Fitting a nanobody to a Micrococcaceae glutaredoxin

The site on this glutaredoxin from Micrococcaceae poses a problem of mixed chemistry. Across a helix, a sheet and an adjoining loop, nonpolar side chains lie among glutamines and acidic residues. A binder must cover the former without stripping water from polar groups that it cannot hydrogen-bond.

Target: MALEVTVHTKDACGECVKTKNALNLRQVPHQTIHVADDQVEKIEQLRDIAEQMGVGATMPFVQVIDTTTGEAEQWFGHRPDKIVEHITTKRSRKQS

Starting nanobody: EVQLVESGGGLVQAGGSLRLSCVASGILSNLYFMAWYRQPPGNERDWVATIVSFIKHQADSVKGRFTVSRDNAKNTLYLQMNSLEPEDTATYYCWDIRKKIWGQGTLVTVSS

Structure prediction before any mutation:
């Protein structure tokens, strides 16, 4: 297992549902970390992360790490292009 | 301008413990995207551990023995190293994944 995928979600998040559905359709194992509305410190950290990335903190927040190299990618929002580029393509190469 | 400075390295007996520190200077709000690498003498730099926002990962060779953590109030990244083995001898570097900045390194020598 080379890639570890984590999806951070919030309540009432349609984009989170779309992201998890896209991963499930592609049979991509992932873990989900729910960010409750009262987790003020964690929400503030997410805003800081988005600011450092130059984007809005629109959930979900998705993280991918290659556990053999330590290389990591992350993004906010439902991004099918990122799923293909950083997950689907990389899984194909490692399976071959 | 950001700089990373490792400390805490030294000579330790096999089975011992060390805690490495990596202090970030400059304008940084946090250490969300950080990693530890090590370079054994005469070898390539190897991945040790990564902390990415809320997620920690360690290389298989150190899993259960090394733990990465951070203290954002002190702008410090830590690597707790337990049950050290001679094979852990290396120069240890912290790495800022987003800014692509290496620290200067701190030498850890584990004697049998």
């Amino acid at each position: 297992m080379a890639l570890e995928v984590t999806v951070h979600t919030k309540d009432a998040c349609g984009e989170c549902v779309k992201t998890k559905n896209a991963l499930n359709l592609r049979q991509v194992p992932h873990q989900t970390i729910h960010v409750a509305d009262d987790q003020v410190e964690k929400i503030e950290q997410l805003r800081d992360i988005a600011e450092q990335m130059g984007v809005g903190a629109t959930m979900p927040f998705v993280q991918v790490i290659d556990t053999t190299t330590g290389e990591a990618e992350q993004w906010f929002g439902h991004r099918p292009d990122k799923i293909v580029e950083h997950i689907t393509t990389k899984r194909s190469r490692k399976q071959s | 301008e950001v700089q990373l400075v490792e400390s805490g390295g030294g000579l330790v007996q096999a089975g011992g413990s060390l805690r490495l520190s990596c202090v970030a200077s400059g304008i940084l709000s946090n250490l969300y995207f950080m990693a530890w690498y090590r370079q054994p003498p005469g070898n390539e730099r190897d991945w040790v551990a990564t902390i990415v926002s809320f997620i920690k990962h360690q290389a298989d060779s150190v899993k259960g023995r090394f733990t990465v953590s951070r203290d954002n109030a002190k702008n410090t990244l830590y690597l707790q190293m337990n049950s050290l083995e001679p094979e852990d001898t290396a120069t240890y570097y912290c790495w800022d994944i987003r800014k692509k900045i290496w620290g200067q390194g701190t030498l850890v020598t584990v004697s049998s």

Residues are numbered sequentially along each chain, not by an antibody scheme. At the start, the nanobody's CDR1 and CDR3 loops mainly meet the target's helix, CDR2 spans helix and sheet, and framework residues Y37 and W47 meet the target loop around T69. All structures and outcomes here are computed, and none has been checked by experiment. Each trial mutates the baseline, the best design so far.

Trial 1. Swap in R98W and the nanobody ends up a stronger predicted binder. In CDR3, arginine hydrogen-bonds to the backbone of target Q52, whereas tryptophan lies against Q52 and M53. Covering methionine with a broad ring plausibly repays the lost bond. The mutation enters the baseline.

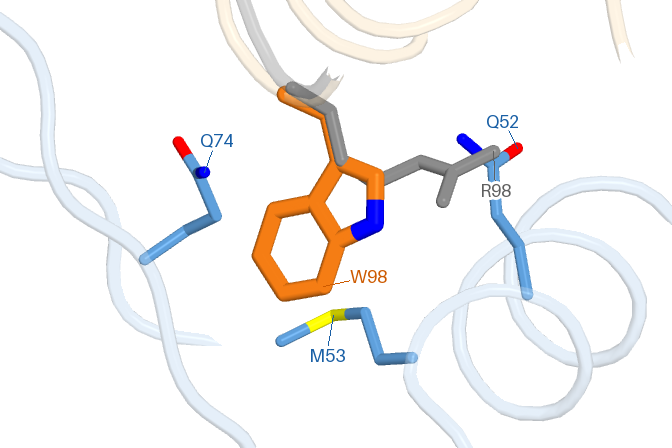
R98W beside target Q52, M53 and Q74, with the old side chain gray, the new one orange and target residues blue. Throughout, dashed lines are the polar contacts of just the one model drawn; only those that persist from model to model count as bonds in the text.

Trial 2. With Y32L installed, the binder is expected to prove inferior. The CDR1 tyrosine touches target Q45, D48 and I49 and hydrogen-bonds to D48. Leucine still meets D48 and I49 but gives up Q45 and the bond, apparently without compensation in this setting. Y32 stays.

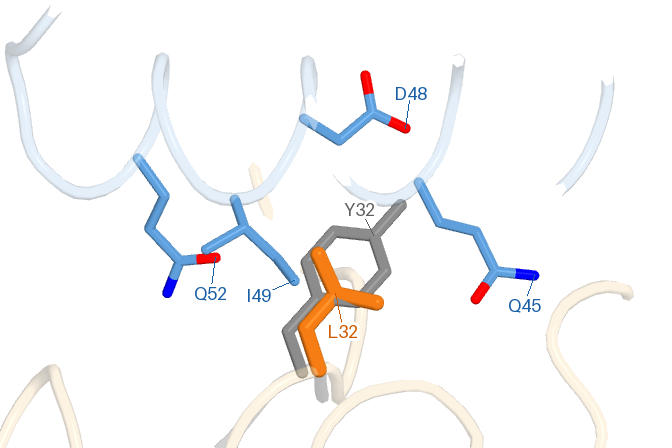
Y32L with target Q45, D48, I49 and Q52.

Trial 3. Carrying Y32N+F54I+I55Y, the binder is predicted to be far weaker than the baseline. The original residues engage the target's helix and sheet: Y32 at Q45, D48 and I49, F54 at H8, K42 and Q45, and I55 at H8, I33 and Q63. The mutant cannot be placed reliably, so its contacts are unknown and no single mutation can be blamed. None is kept.

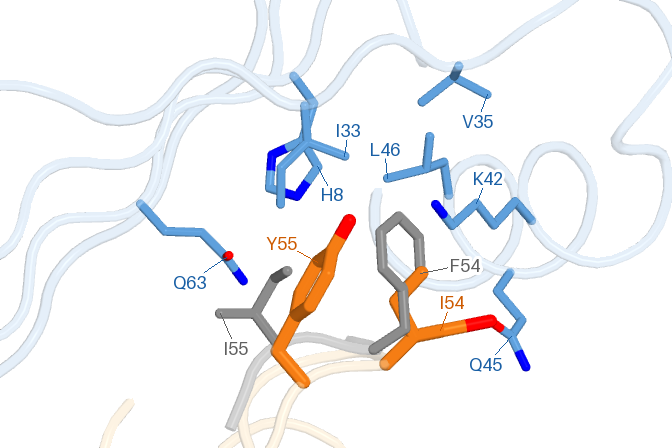
F54I and I55Y near target H8, I33, K42, Q45 and Q63.

Trial 4. Swap in S53K and modeled binding ends up weaker. The CDR2 serine hydrogen-bonds to target Q45; lysine instead rests along Q45 and I49, while binder W47 and T50 lose touch with target I65. A long, charged side chain may be hard to accommodate here, and serine remains.

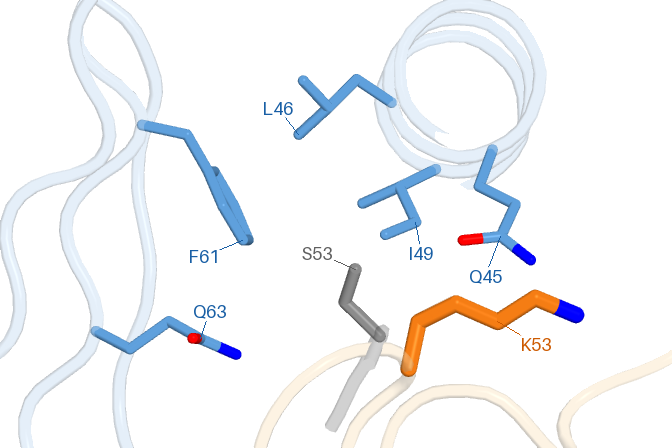
S53K among target Q45, L46, I49, F61 and Q63.

Trial 5. With N30Y+V52A+I97M installed, the binder is predicted to prove superior. In CDR1, Y30 replaces a hydrogen bond to target Q52 with packing. In CDR2, A52 keeps the backbone hydrogen bond to target Q63 but sheds valine's packing there. In CDR3, M97 touches target A72 as isoleucine does. The contacts single out no cause, and all three mutations go forward.

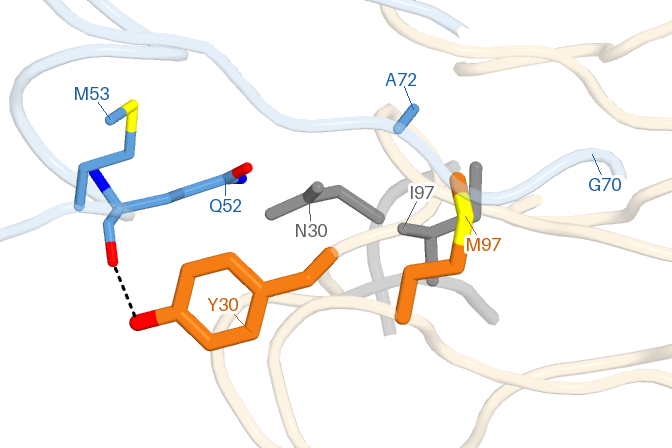
N30Y and I97M with target Q52, M53, G70 and A72.

Trial 6. Carrying I55Y, the binder is expected to be weaker than the baseline. The CDR2 isoleucine sits on target Q63 and I65. Tyrosine reaches instead to T6, Q31 and I33, hydrogen-bonding to Q31. These new partners seem a poor exchange for a compact fit on the sheet, so I55 is retained.

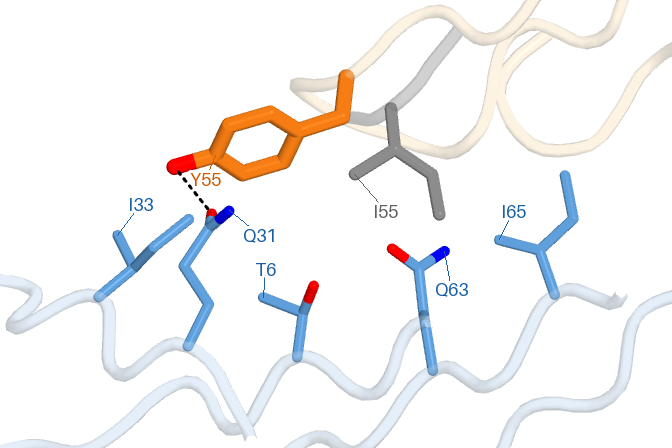
I55Y with target T6, Q31, I33, Q63 and I65.

Trial 7. Swap in Y30N and predicted binding ends up much like the baseline's. The reversal restores a hydrogen bond to target Q52 in place of ring contact. Either seems to serve, suggesting that the gain in trial 5 owes more to V52A, I97M or both. Y30 stays.

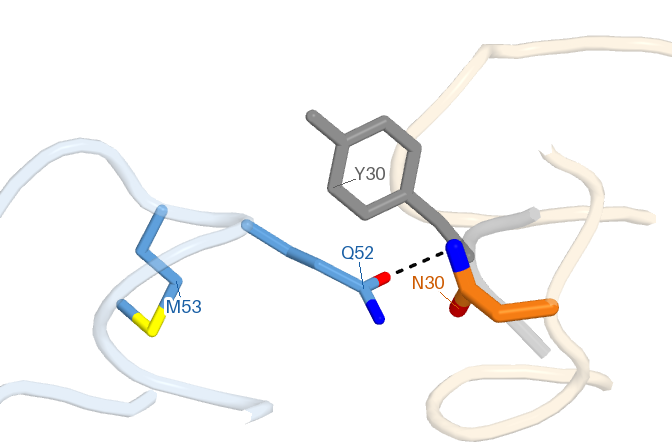
Y30N beside target Q52 and M53.

Trial 8. With F54L installed, the modeled binder proves inferior. The CDR2 phenylalanine occupies a pocket between helix and sheet, lined by target H8, K42, Q45, L46, I49 and F61. Leucine reaches only H8, Q45 and L46. Nonpolar character alone appears insufficient without the ring's size and shape, and F54 remains.

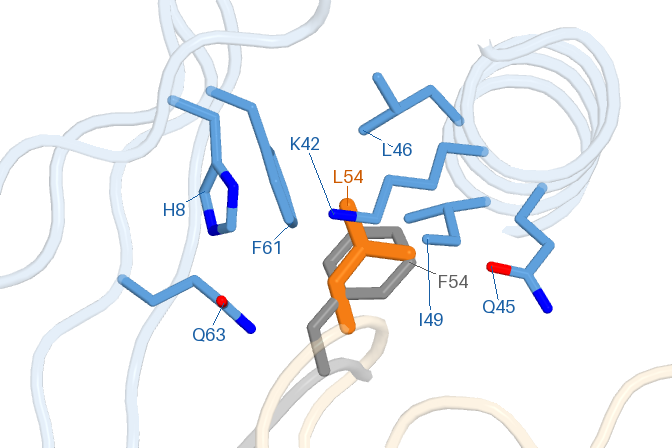
F54L amid target H8, K42, Q45, L46, I49 and F61.

Trial 9. Carrying F33L, the binder is predicted to be stronger than the baseline. This CDR1 phenylalanine touches target Q74, while leucine meets both A72 and Q74, and binder M97 gains contact with target E71. The smaller side chain may settle more closely against this strand. L33 is adopted.

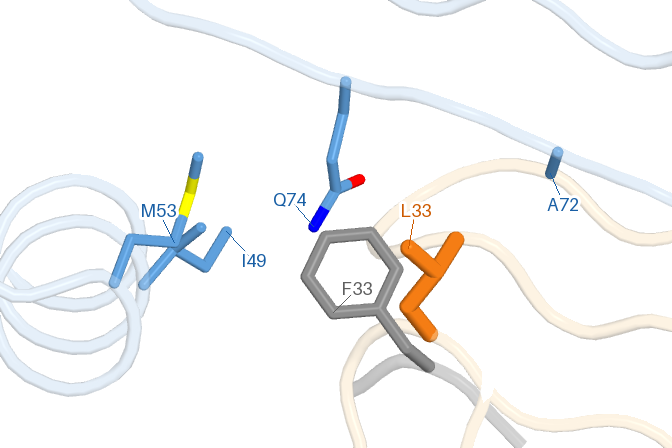
F33L with target I49, M53, A72 and Q74.

Trial 10. Swap in Y32L+H57S and computed binding ends up stronger. Position 32 shifts from target D48 and I49 to I49, Q52 and M53, a more nonpolar patch suited to leucine. In CDR2, S57 preserves histidine's hydrogen bond to target E4 and its contact with I65, but leaves T67. Because Y32L alone is unfavorable in trial 2, either H57S supplies the gain or the altered surroundings now suit leucine. Both are carried forward.

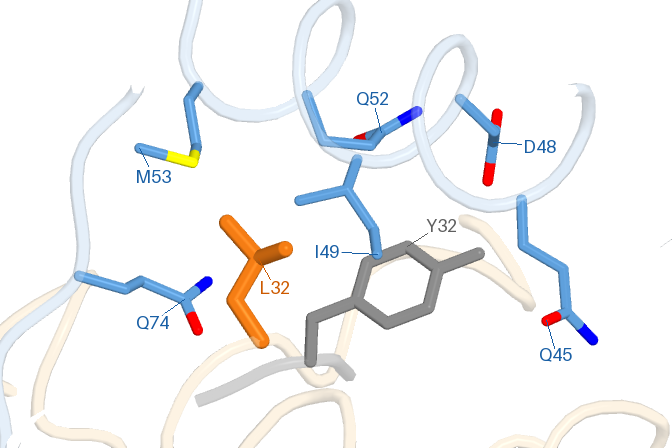
Y32L near target D48, I49, Q52 and M53.

Trial 11. With F54Y installed, the binder is expected to prove inferior. Tyrosine holds on to target H8, L46 and I49 but loses K42, Q45, F61 and Q63. Its hydroxyl finds no hydrogen-bond partner on the target and may displace the ring. The baseline stands.

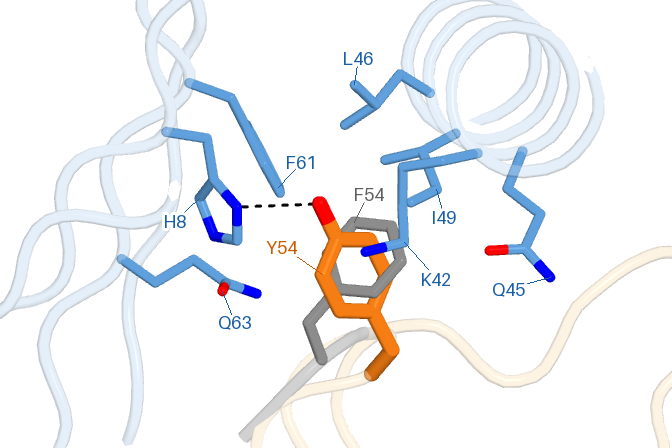
F54Y amid target H8, L46, I49, F61 and Q63.

Trial 12. Carrying S57W, the binder is modeled as weaker than the baseline. Tryptophan, like serine, bonds to target E4 and touches I65, so its own contacts do not explain the decline. Its bulk may shift the interface, since binder L32, F54 and I55 lose target I49, Q63 and I65, respectively. S57 is kept.

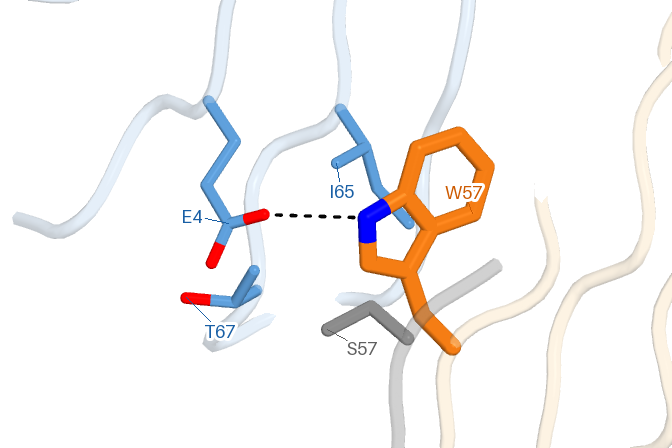
S57W beside target E4, I65 and T67.

Trial 13. Swap in L33P+F54I+K56T and the nanobody ends up a weaker predicted binder. Proline retains leucine's contacts with target A72 and Q74, and CDR2 position 56 only grazes E4 and I65 either way. I54 loses target K42, L46 and Q63. Poorer pocket filling is a plausible cause, though not an isolated one, and the set is dropped.

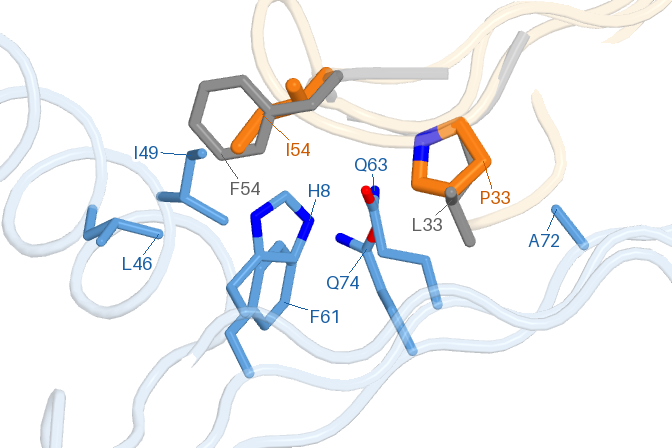
L33P and F54I with target H8, L46, I49, F61, A72 and Q74.

Trial 14. With S29K installed, the binder is predicted to prove roughly equivalent. The CDR1 serine scarcely reaches target Q52, whereas lysine forms a salt bridge with D48 and bonds to Q52 through its own backbone. The cost of desolvating and ordering the charges may cancel their attraction. S29 stays.

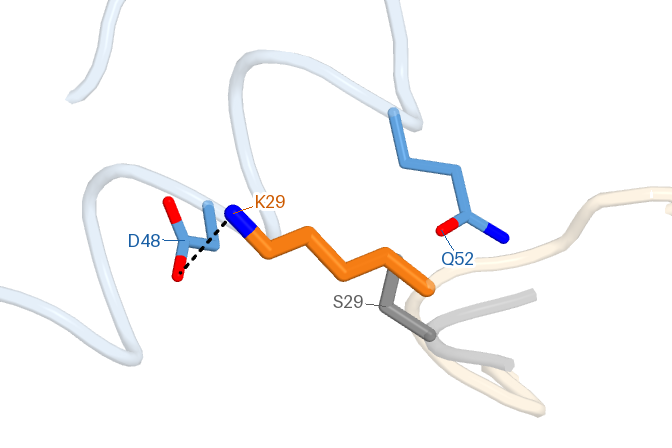
S29K beside target D48 and Q52.

Trial 15. Carrying F54R, the binder is expected to be far weaker than the baseline. All of the ring's packing gives way to a hydrogen bond with target Q45, and neighboring binder S53 loses target I49, F61 and Q74. A charged group is presumably ill suited to the pocket's nonpolar lining. F54 is retained.

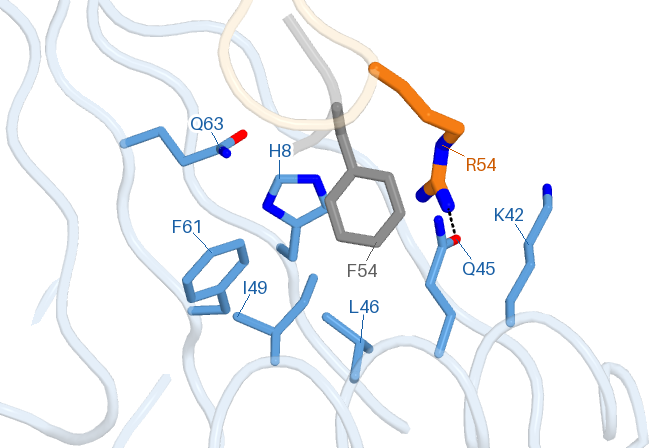
F54R amid target H8, Q45, L46, I49 and F61.

Trial 16. Swap in L33F+F54L and modeled binding ends up weaker. Position 33 trades target A72 for E73 while keeping Q74, and position 54 loses target K42, Q45 and Q63. The result agrees with trials 8 and 9, although each mutation's share is unknown. Neither is kept.

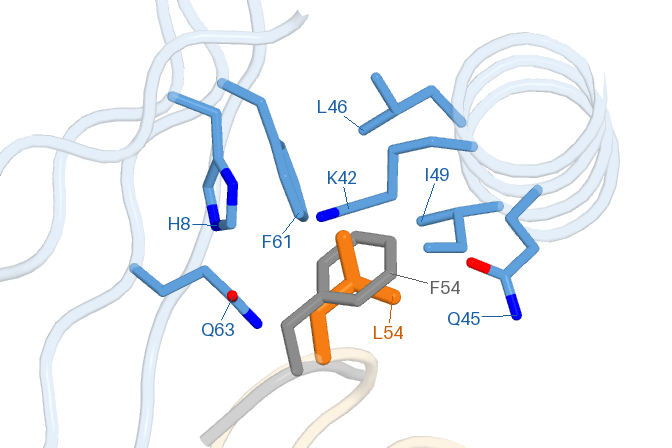
F54L with target H8, K42, Q45, L46, I49, F61 and Q63.

Trial 17. With F54H installed, the binder is predicted to prove inferior. Where phenylalanine bridges helix and sheet, histidine makes no persistent contact with the target. Its ring, though aromatic, is probably too small and polar for this pocket. The baseline is unchanged.

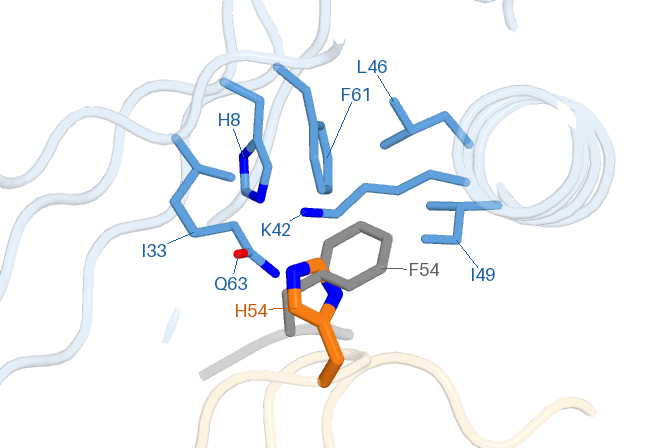
F54H near target H8, L46, I49, F61 and Q63.

Trial 18. Carrying S29Y+L32D, the binder is computed to be weaker than the baseline. Y29 turns serine's marginal approach to target Q52 into no lasting contact. D32 hydrogen-bonds to target Q74 but abandons leucine's patch of I49, Q52 and M53. Uncovering that patch may be the larger cost, and both mutations are set aside.

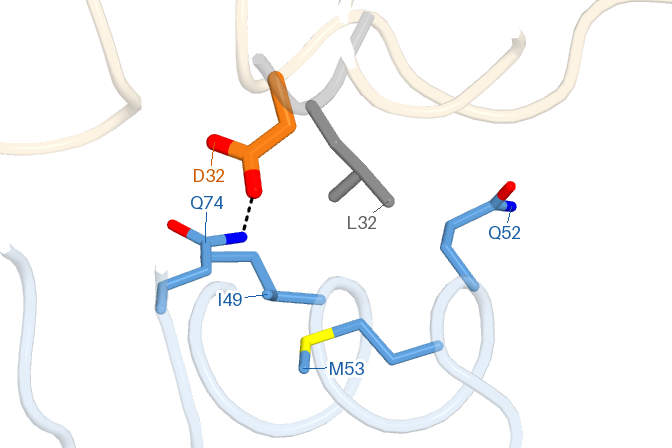
L32D with target I49, Q52, M53 and Q74.

Trial 19. Swap in L33Y+K56M and predicted binding ends up far weaker. Y33 keeps target Q74 but loses A72, while position 56 remains peripheral, near target E4. Binder T50, S53 and F54 also lose contacts. A bulky ring at 33 may unsettle CDR2, but the contacts do not fully explain so large a decline, and K56M may contribute. Neither is adopted.

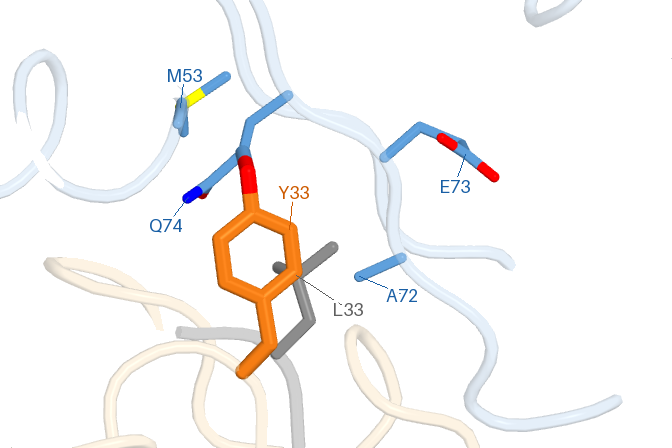
L33Y with target M53, A72, E73 and Q74.

The best design is the baseline reached in trial 10, carrying N30Y+Y32L+F33L+V52A+H57S+I97M+R98W. It is predicted to bind far better than the starting nanobody, and its interface is modeled with confidence.

Final nanobody: EVQLVESGGGLVQAGGSLRLSCVASGILSYLLLMAWYRQPPGNERDWVATIASFIKSQADSVKGRFTVSRDNAKNTLYLQMNSLEPEDTATYYCWDMWKKIWGQGTLVTVSS

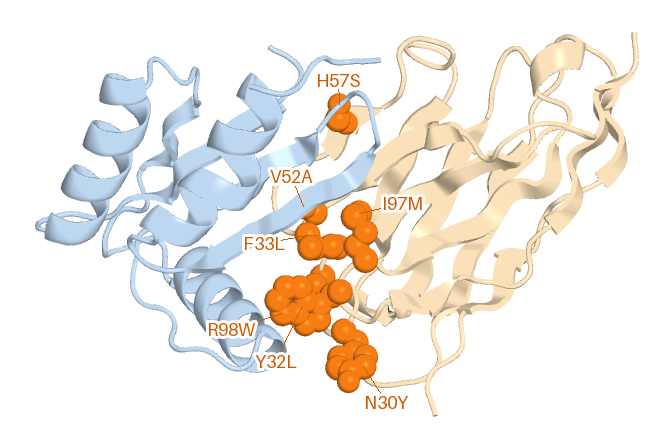
The final complex, with the target pale blue, the binder pale orange and side chains that differ from the start as orange spheres.

The predictions favor, most consistently, phenylalanine at binder position 54, seated among target H8, L46, I49 and F61. Around it they favor a small S53, a compact nonpolar I55 on the sheet, leucine at 33 against target A72 and Q74, and tryptophan at 98 over target M53. L32 on the helix and S57 bonded to target E4 are supported only jointly, as are A52 and M97. Framework Y37 and W47 continue to hold the target loop.

The predictions disfavor aliphatic, polar or charged replacements for F54, bulkier residues at 33, 53, 55 and 57, and probably an acid at 32. Binder positions 29 and 30 are more tolerant, but a salt bridge or hydrogen bond there brings no clear gain. This target appears to reward closely fitted nonpolar side chains more than added polar bonds.